Substitutions in an antibody Fv against bacterial DNA-binding protein HU-beta

The target is HU-beta: MNKSELIEAIANGSGVTKADASRVLDTFMTTVTDALRSGDQVVLPGFGSFSTGNRSARTGRNPQTGETIEIKASRVAKFKAGKSLKEAVQEA

The starting Fv, numbered sequentially along each chain: VH: QVQLVQSGAEMKKPGSSVKVSCKASGGTISDHELDWVRQAPGQGLEWMGGIAPVIRYIKYAEKFQGRLTITADRATNTAYMELSSLRFEDTAIYYCAREAVTDIGDVGFAYWGQGTLVTVSS VL: DIVMTQSPLSLPVTPGEPASISCRSNQSLLDDDGDTDLNWYLQRPGQSPQVLIYFASNRFPGVPDRFSGSGSGTDFTLKISRVEAEDVGVYYCMQDPTPQITFGPGTKVDIK

All structures and binding outcomes here are predictions from a modelled interface, not measurements.

The first trial is VH Y57V + VH D103N + VL D35S, and the predicted outcome is a loss of affinity. In the starting complex, VH Y57 lies across target S84, E87, A88 and E91 and hydrogen-bonds to E91, VL D35 pairs with target K80, and VH D103 grazes target Q41. The variant cannot be placed reliably, so blaming the missing ring or charge is only an inference. The starting Fv remains the working design.

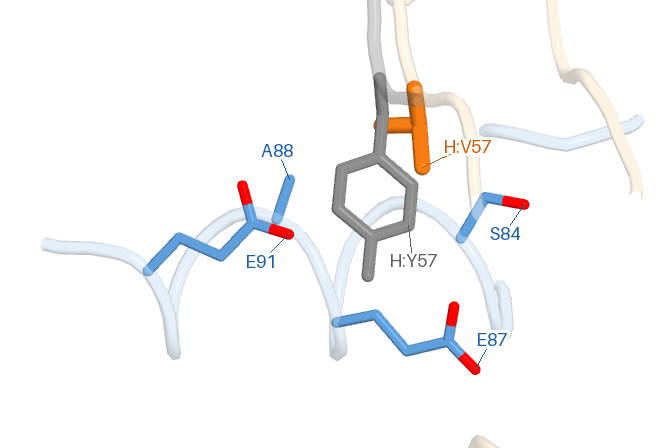
VH Y57V, with the old side chain in gray, the new one in orange, and target S84, E87, A88 and E91 in blue. Here and below, any dashes link polar atoms that lie close in one sampled model; the text follows the consensus of the predictions, so the two can differ.

With VH V101I + VH D103T + VL D33E + VL D35E, the models suggest about the same binding. VH I101 still meets target P45, VH T103 still grazes target Q41, and VL E33 keeps the contact with target K80 and the salt bridge to K86. VL E35 loses its bridge to target K80, which appears dispensable in this combination. The set is dropped.

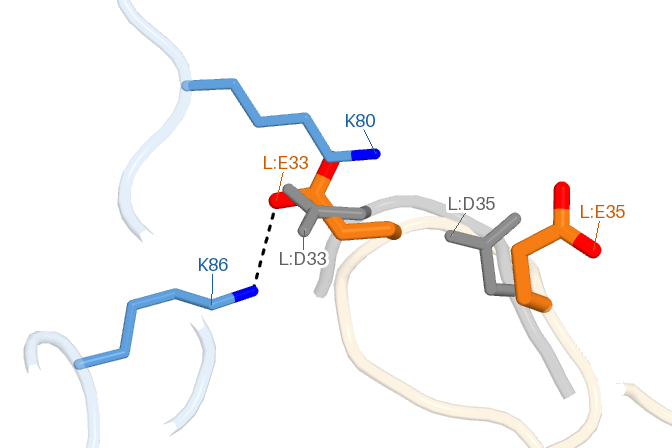
VL D33E and VL D35E beside target K80 and K86.

For VH V101W alone, the prediction is improved binding. Valine at this CDR-H3 position reaches only target P45, whereas tryptophan covers V43, P45, G46, G48 and G82. Glycines leave their backbone accessible, which probably suits a broad, flat ring. VH E99 also gains a hydrogen bond to the backbone of target G46. This becomes the working design.

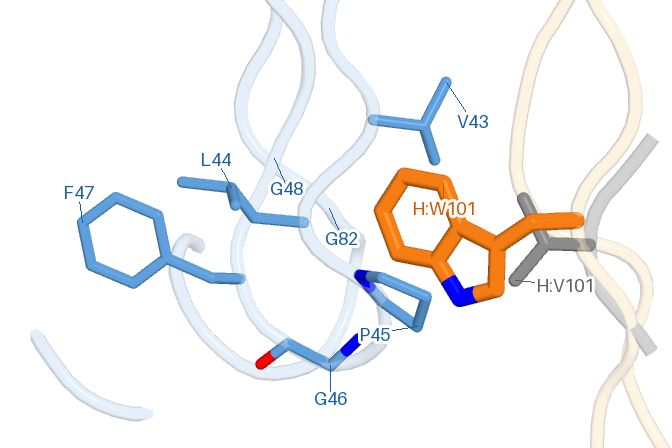
VH V101W with target V43 through G48 and G82.

If VH I55L + VH W101V + VL P99K is tested, it is expected to fall behind the working design. Beforehand, VH I55 touches target F47, S84 and L85, and VL P99 rests against target E87. The new contacts cannot be modelled with confidence, but giving up the tryptophan is the likeliest cause, since it helps on its own. Nothing is kept.

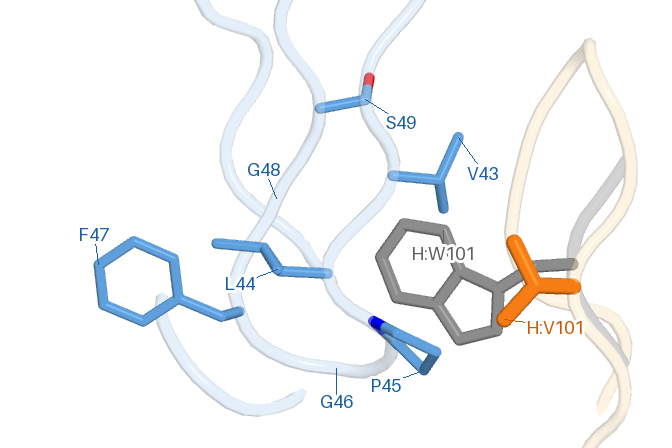
VH W101V with target V43 through S49.

With VL D37E, the Fv is expected to bind less tightly. The aspartate sits against target K83 and forms a salt bridge with it, while the glutamate only brushes target K86. VL D96 picks up a bridge to target K83, but VH K59 now brings a like charge near that lysine, and VH I55 loses target F47. The substitution conserves charge, so side-chain length seems to matter here. The aspartate stays.

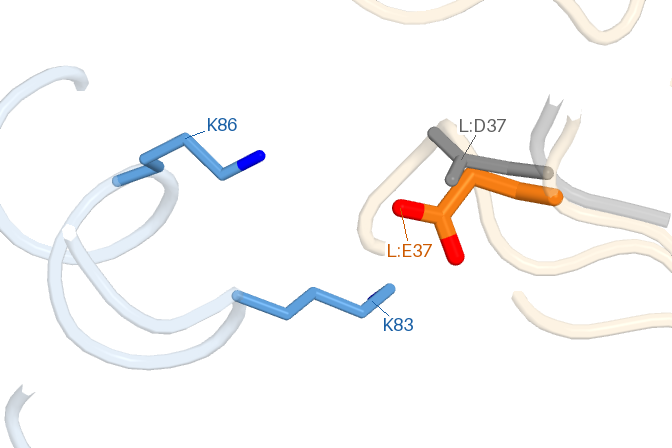
VL D37E near target K83 and K86.

Given VL D96S, the complex is predicted to be about as stable as before. Serine keeps the contact with target K83 and adds a backbone hydrogen bond to it. An acid therefore looks optional at this CDR-L3 position, even beside a lysine. The working design is unchanged.

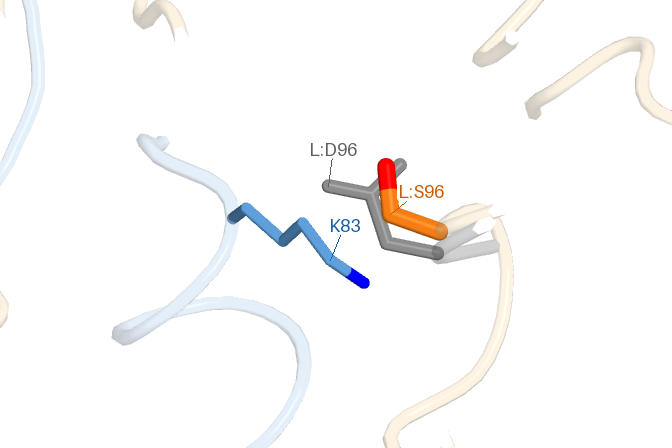
VL D96S beside target K83.

The next trial, VH D31G + VH Y57I + VH D106F + VL P99V, gives a large predicted loss of affinity. In the working design, VH D106 holds target K83 by both a salt bridge and a hydrogen bond to its backbone, neither of which a phenyl ring can supply. VH Y57 hydrogen-bonds to target E87, VL P99 touches that same residue, and VH D31 bonds to target G46, backbone to backbone. No dependable structure emerges to apportion the damage, and the set is discarded.

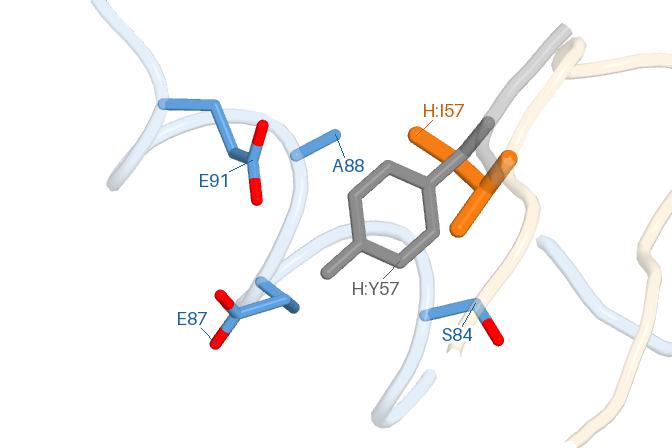
VH Y57I with target S84, E87, A88 and E91.

With VH D31G + VH I104L + VL D96L + VL P99L, the models point to weaker binding. The backbone bonds from VH 31 to target G46 and VH 104 to target K80 survive, as does the contact of VL 99 with target E87. However, VL L96 only skims target K83 and E87, and VH Y57 leaves target S84 while gaining a hydrogen bond to E91. Leucine may fit poorly among those charges, though this trial does not isolate it. None is adopted.

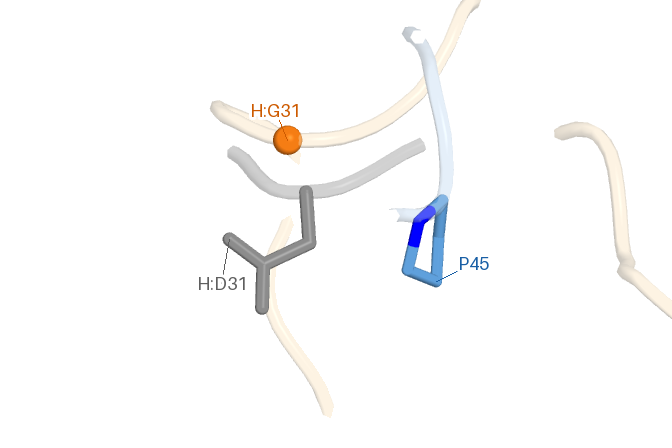
VH D31G near target P45.

For VH D106E, predicted binding is essentially unaffected. Glutamate keeps the hydrogen bond to the backbone of target K83 and also touches G82, while the salt bridge to that lysine passes to VL D96. The backbone bonds made by VH D31 and VH I104 disappear, and VH W101 loses target G46. These shifts apparently balance out, and the aspartate is retained.

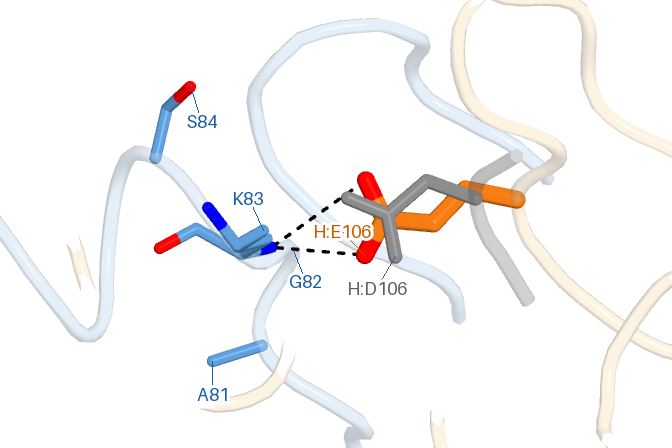
VH D106E with target A81, G82, K83 and S84.

VH Y57K is expected to come out level with the working design. Lysine trades the tyrosine's broad contact along the target helix for a salt bridge with target E91. Nearby, VH V54 gains target G46 and F47 as VH I55 loses F47. The new charge pair may make up for the lost surface, but with no net gain the tyrosine stays.

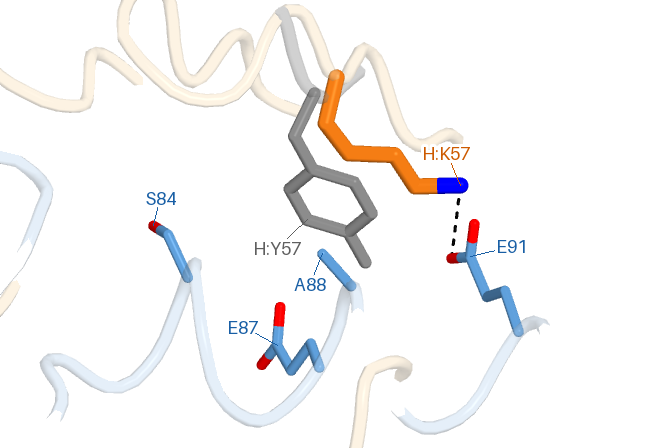
VH Y57K with target S84, E87, A88 and E91.

With VH V54L + VH I55L + VL P97V, the Fv is expected to bind more tightly. VH L55 meets target F47, S84 and L85 just as isoleucine does, and neither VH 54 nor VL 97 makes a lasting target contact before or after. Elsewhere, VH Y57 loses target S84 and VH E99 loses its bond to target G46, so the contacts do not explain the gain. All three substitutions join VH W101 in the working design.

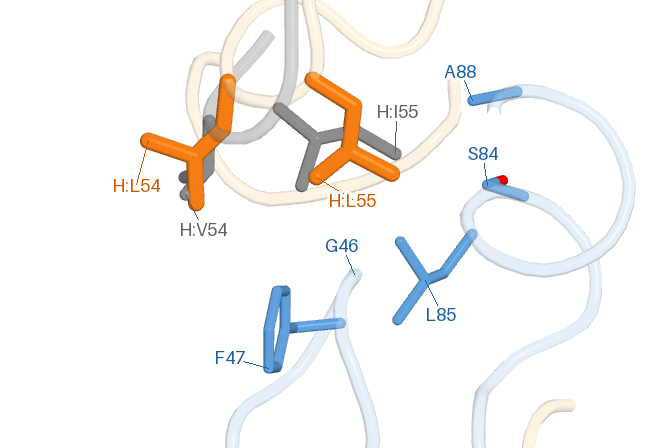
VH I55L and VH V54L with target G46, F47, S84, L85 and A88.

If the Fv acquires VH I104M + VH G108P + VL D96S, the modelled complex is about as stable as before. VH M104 preserves the backbone hydrogen bond to target K80, and VH 108 has no consistent contact as either residue. VL S96 exchanges packing against target K83 for a backbone hydrogen bond. Little changes at the interface, and the set is not carried forward.

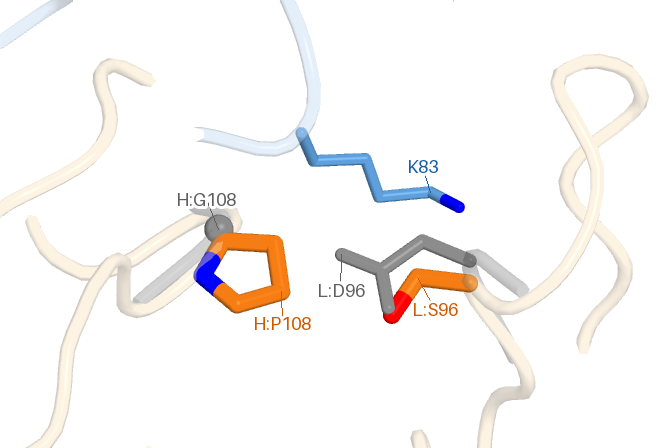
VL D96S and VH G108P, shown with target K83.

For VH H32Y + VH W101V + VL D37E, the predicted outcome is a large loss of affinity. VH Y32 touches target P45 as the histidine does. VH V101 retains target V43 and P45 but uncovers G46, G48 and G82, while VL E37 gives up the salt bridge to target K83 and VH D106 stops resting against it. Valine and glutamate have each been the poorer choice in single comparisons, so they probably account for the drop. The working design stands.

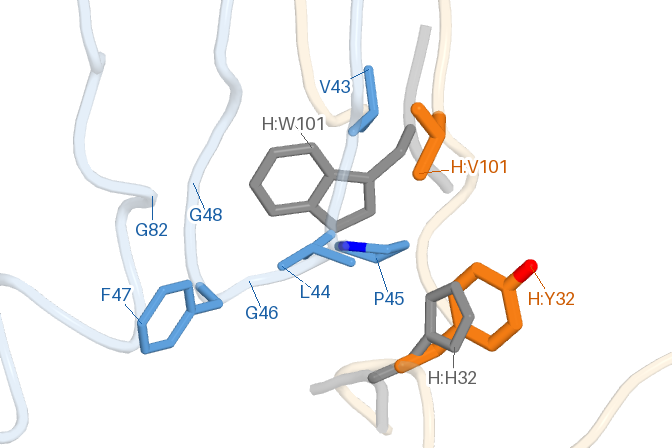
VH W101V and VH H32Y with target V43 through G48 and G82.

With VH D31T + VH Y57N + VH E99D + VL D96Y, the models suggest much weaker binding. VH N57 keeps only target A88, losing E87 and E91, and VH D99 loses a glancing contact with target G46. VH T31 preserves its backbone bond. VL Y96 engages target K83, but VH D106 loses its packing and hydrogen bond there, perhaps crowded out by the ring. A looser hold on the target helix is a plausible cause, and the set is dropped.

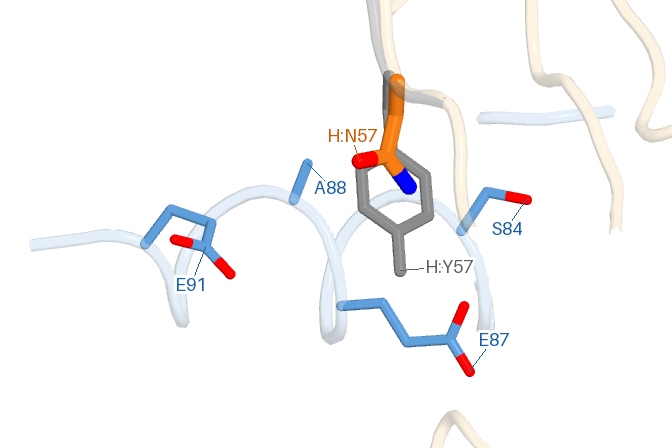
VH Y57N with target S84, E87, A88 and E91.

The prediction for VH D31N + VH Y57F + VH D103Y + VL T98D is little change in binding. VH F57 still covers target E87, A88 and E91 without the hydrogen bond to E87, suggesting that the ring matters more than the hydroxyl. VH Y103 adds packing against target Q41 and V43, VH N31 keeps its backbone bond, and VL D98 loses a faint contact with target E87. The extra packing brings no evident net benefit, and nothing is kept.

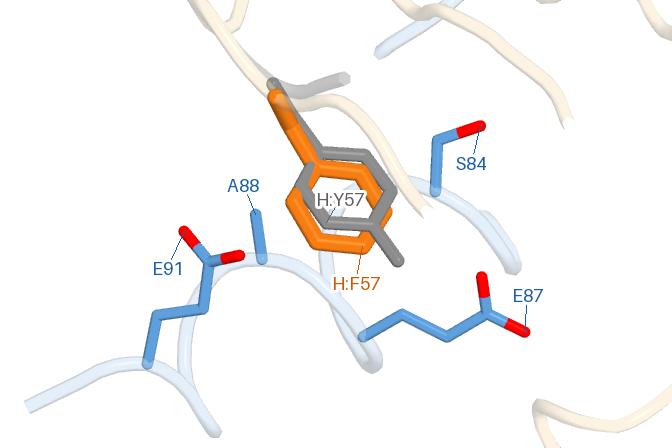
VH Y57F with target S84, E87, A88 and E91.

If VH H32Y + VH I104M + VH G105M + VL D96S is tested, it is expected to come out ahead of the working design. VH 104 gives up its backbone bond to target K80, and the flexible methionine lies across target Q41, V43, S49 and S51, mostly strand residues. VH W101 gains target F47, VH Y32 stays on target P45, and VL S96 adds a backbone bond to target K83. The same VH M104 does not reach the strands in its earlier trial, so VH M105, which has no stable target contact itself, may reshape the loop by replacing a glycine. No variant isolates that effect, and all four substitutions are carried forward.

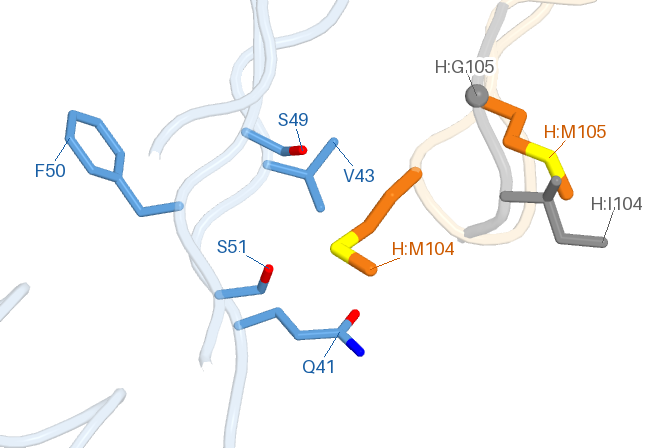
VH I104M and VH G105M with target Q41, V43, S49, F50 and S51, the old binder laid onto the new pose.

With VH Y32D + VH L55I + VL D33E + VL D37Y, the Fv is expected to bind less tightly. VH D32 scarcely reaches target P45, VH I55 loses target F47, and VL Y37 touches target K83 without the former salt bridge. VL E33 now bridges to target K80 as well as K86, but that apparently cannot offset the thinner hydrophobic contact and the missing acid. The set is discarded.

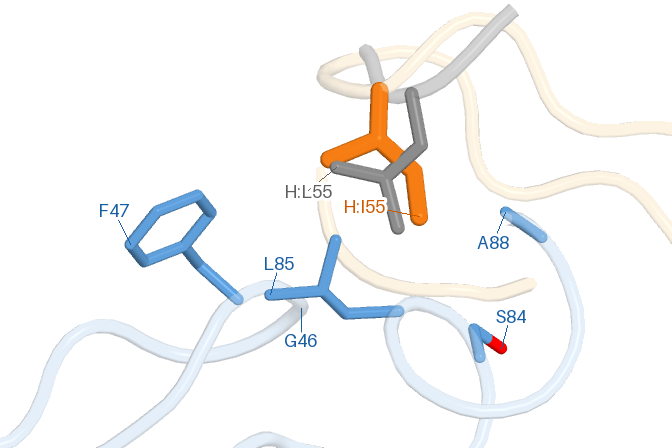
VH L55I with target G46, F47, S84, L85 and A88.

Given VL P99K, the complex is predicted to be about as stable as before. Lysine keeps the proline's contact with target E87 and adds a salt bridge to E91. A charge pair so near the target's terminus may earn little against the cost of shedding water and ordering the side chains. The proline stays.

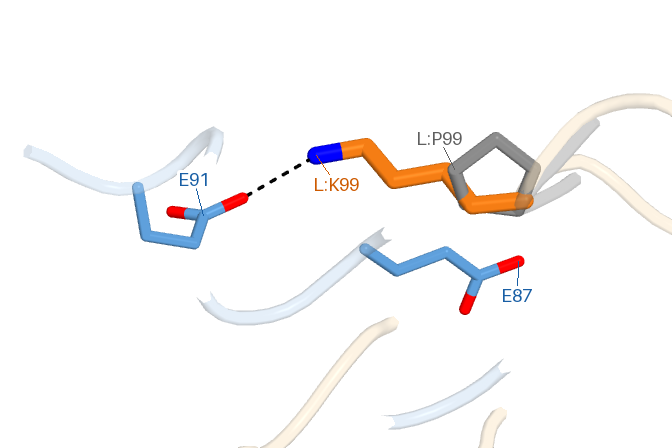
VL P99K with target E87 and E91.

The best design overall carries VH H32Y + V54L + I55L + V101W + I104M + G105M and VL D96S + P97V. It is predicted to bind far better than the starting Fv, with moderate confidence in the modelled interface.

Its sequence is: VH: QVQLVQSGAEMKKPGSSVKVSCKASGGTISDYELDWVRQAPGQGLEWMGGIAPLLRYIKYAEKFQGRLTITADRATNTAYMELSSLRFEDTAIYYCAREAWTDMMDVGFAYWGQGTLVTVSS VL: DIVMTQSPLSLPVTPGEPASISCRSNQSLLDDDGDTDLNWYLQRPGQSPQVLIYFASNRFPGVPDRFSGSGSGTDFTLKISRVEAEDVGVYYCMQSVTPQITFGPGTKVDIK

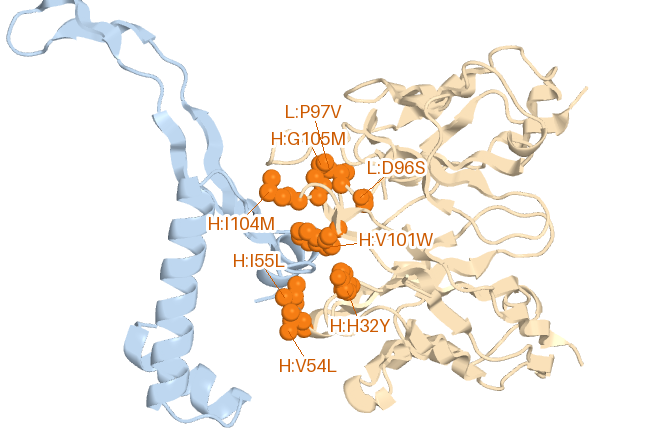
The whole final complex, with the target in pale blue, the binder in pale orange and side chains that differ from the start as orange spheres.

Against this target, the predictions most clearly favor a large aromatic at VH 101, where tryptophan covers the glycine-rich target surface from V43 to G48, along with G82. Around it they favor a ring at VH 32 against target P45, leucine at VH 55 against target F47 and L85, and methionine at VH 104 across the target strands. Those choices come from combinations, so VH L55 is best kept with VH L54 and VL V97, and VH M104 with VH M105 and its other partners.

On the charged part of the site, the predictions favor the acidic VL D32, D33, D35 and D37 facing target K80, K83 and K86, with aspartate specifically at VL 37. Target K83 is also suited by either acid at VH 106, bonding to its backbone, and by serine or aspartate at VL 96. VH 57 does best with a ring along the target helix or a lysine that reaches target E91. The predictions argue against shrinking VH 101 or lengthening VL 37 and, less cleanly, against valine, isoleucine or asparagine at VH 57 and bulky residues at VL 96. They give little reason to add peripheral salt bridges for their own sake.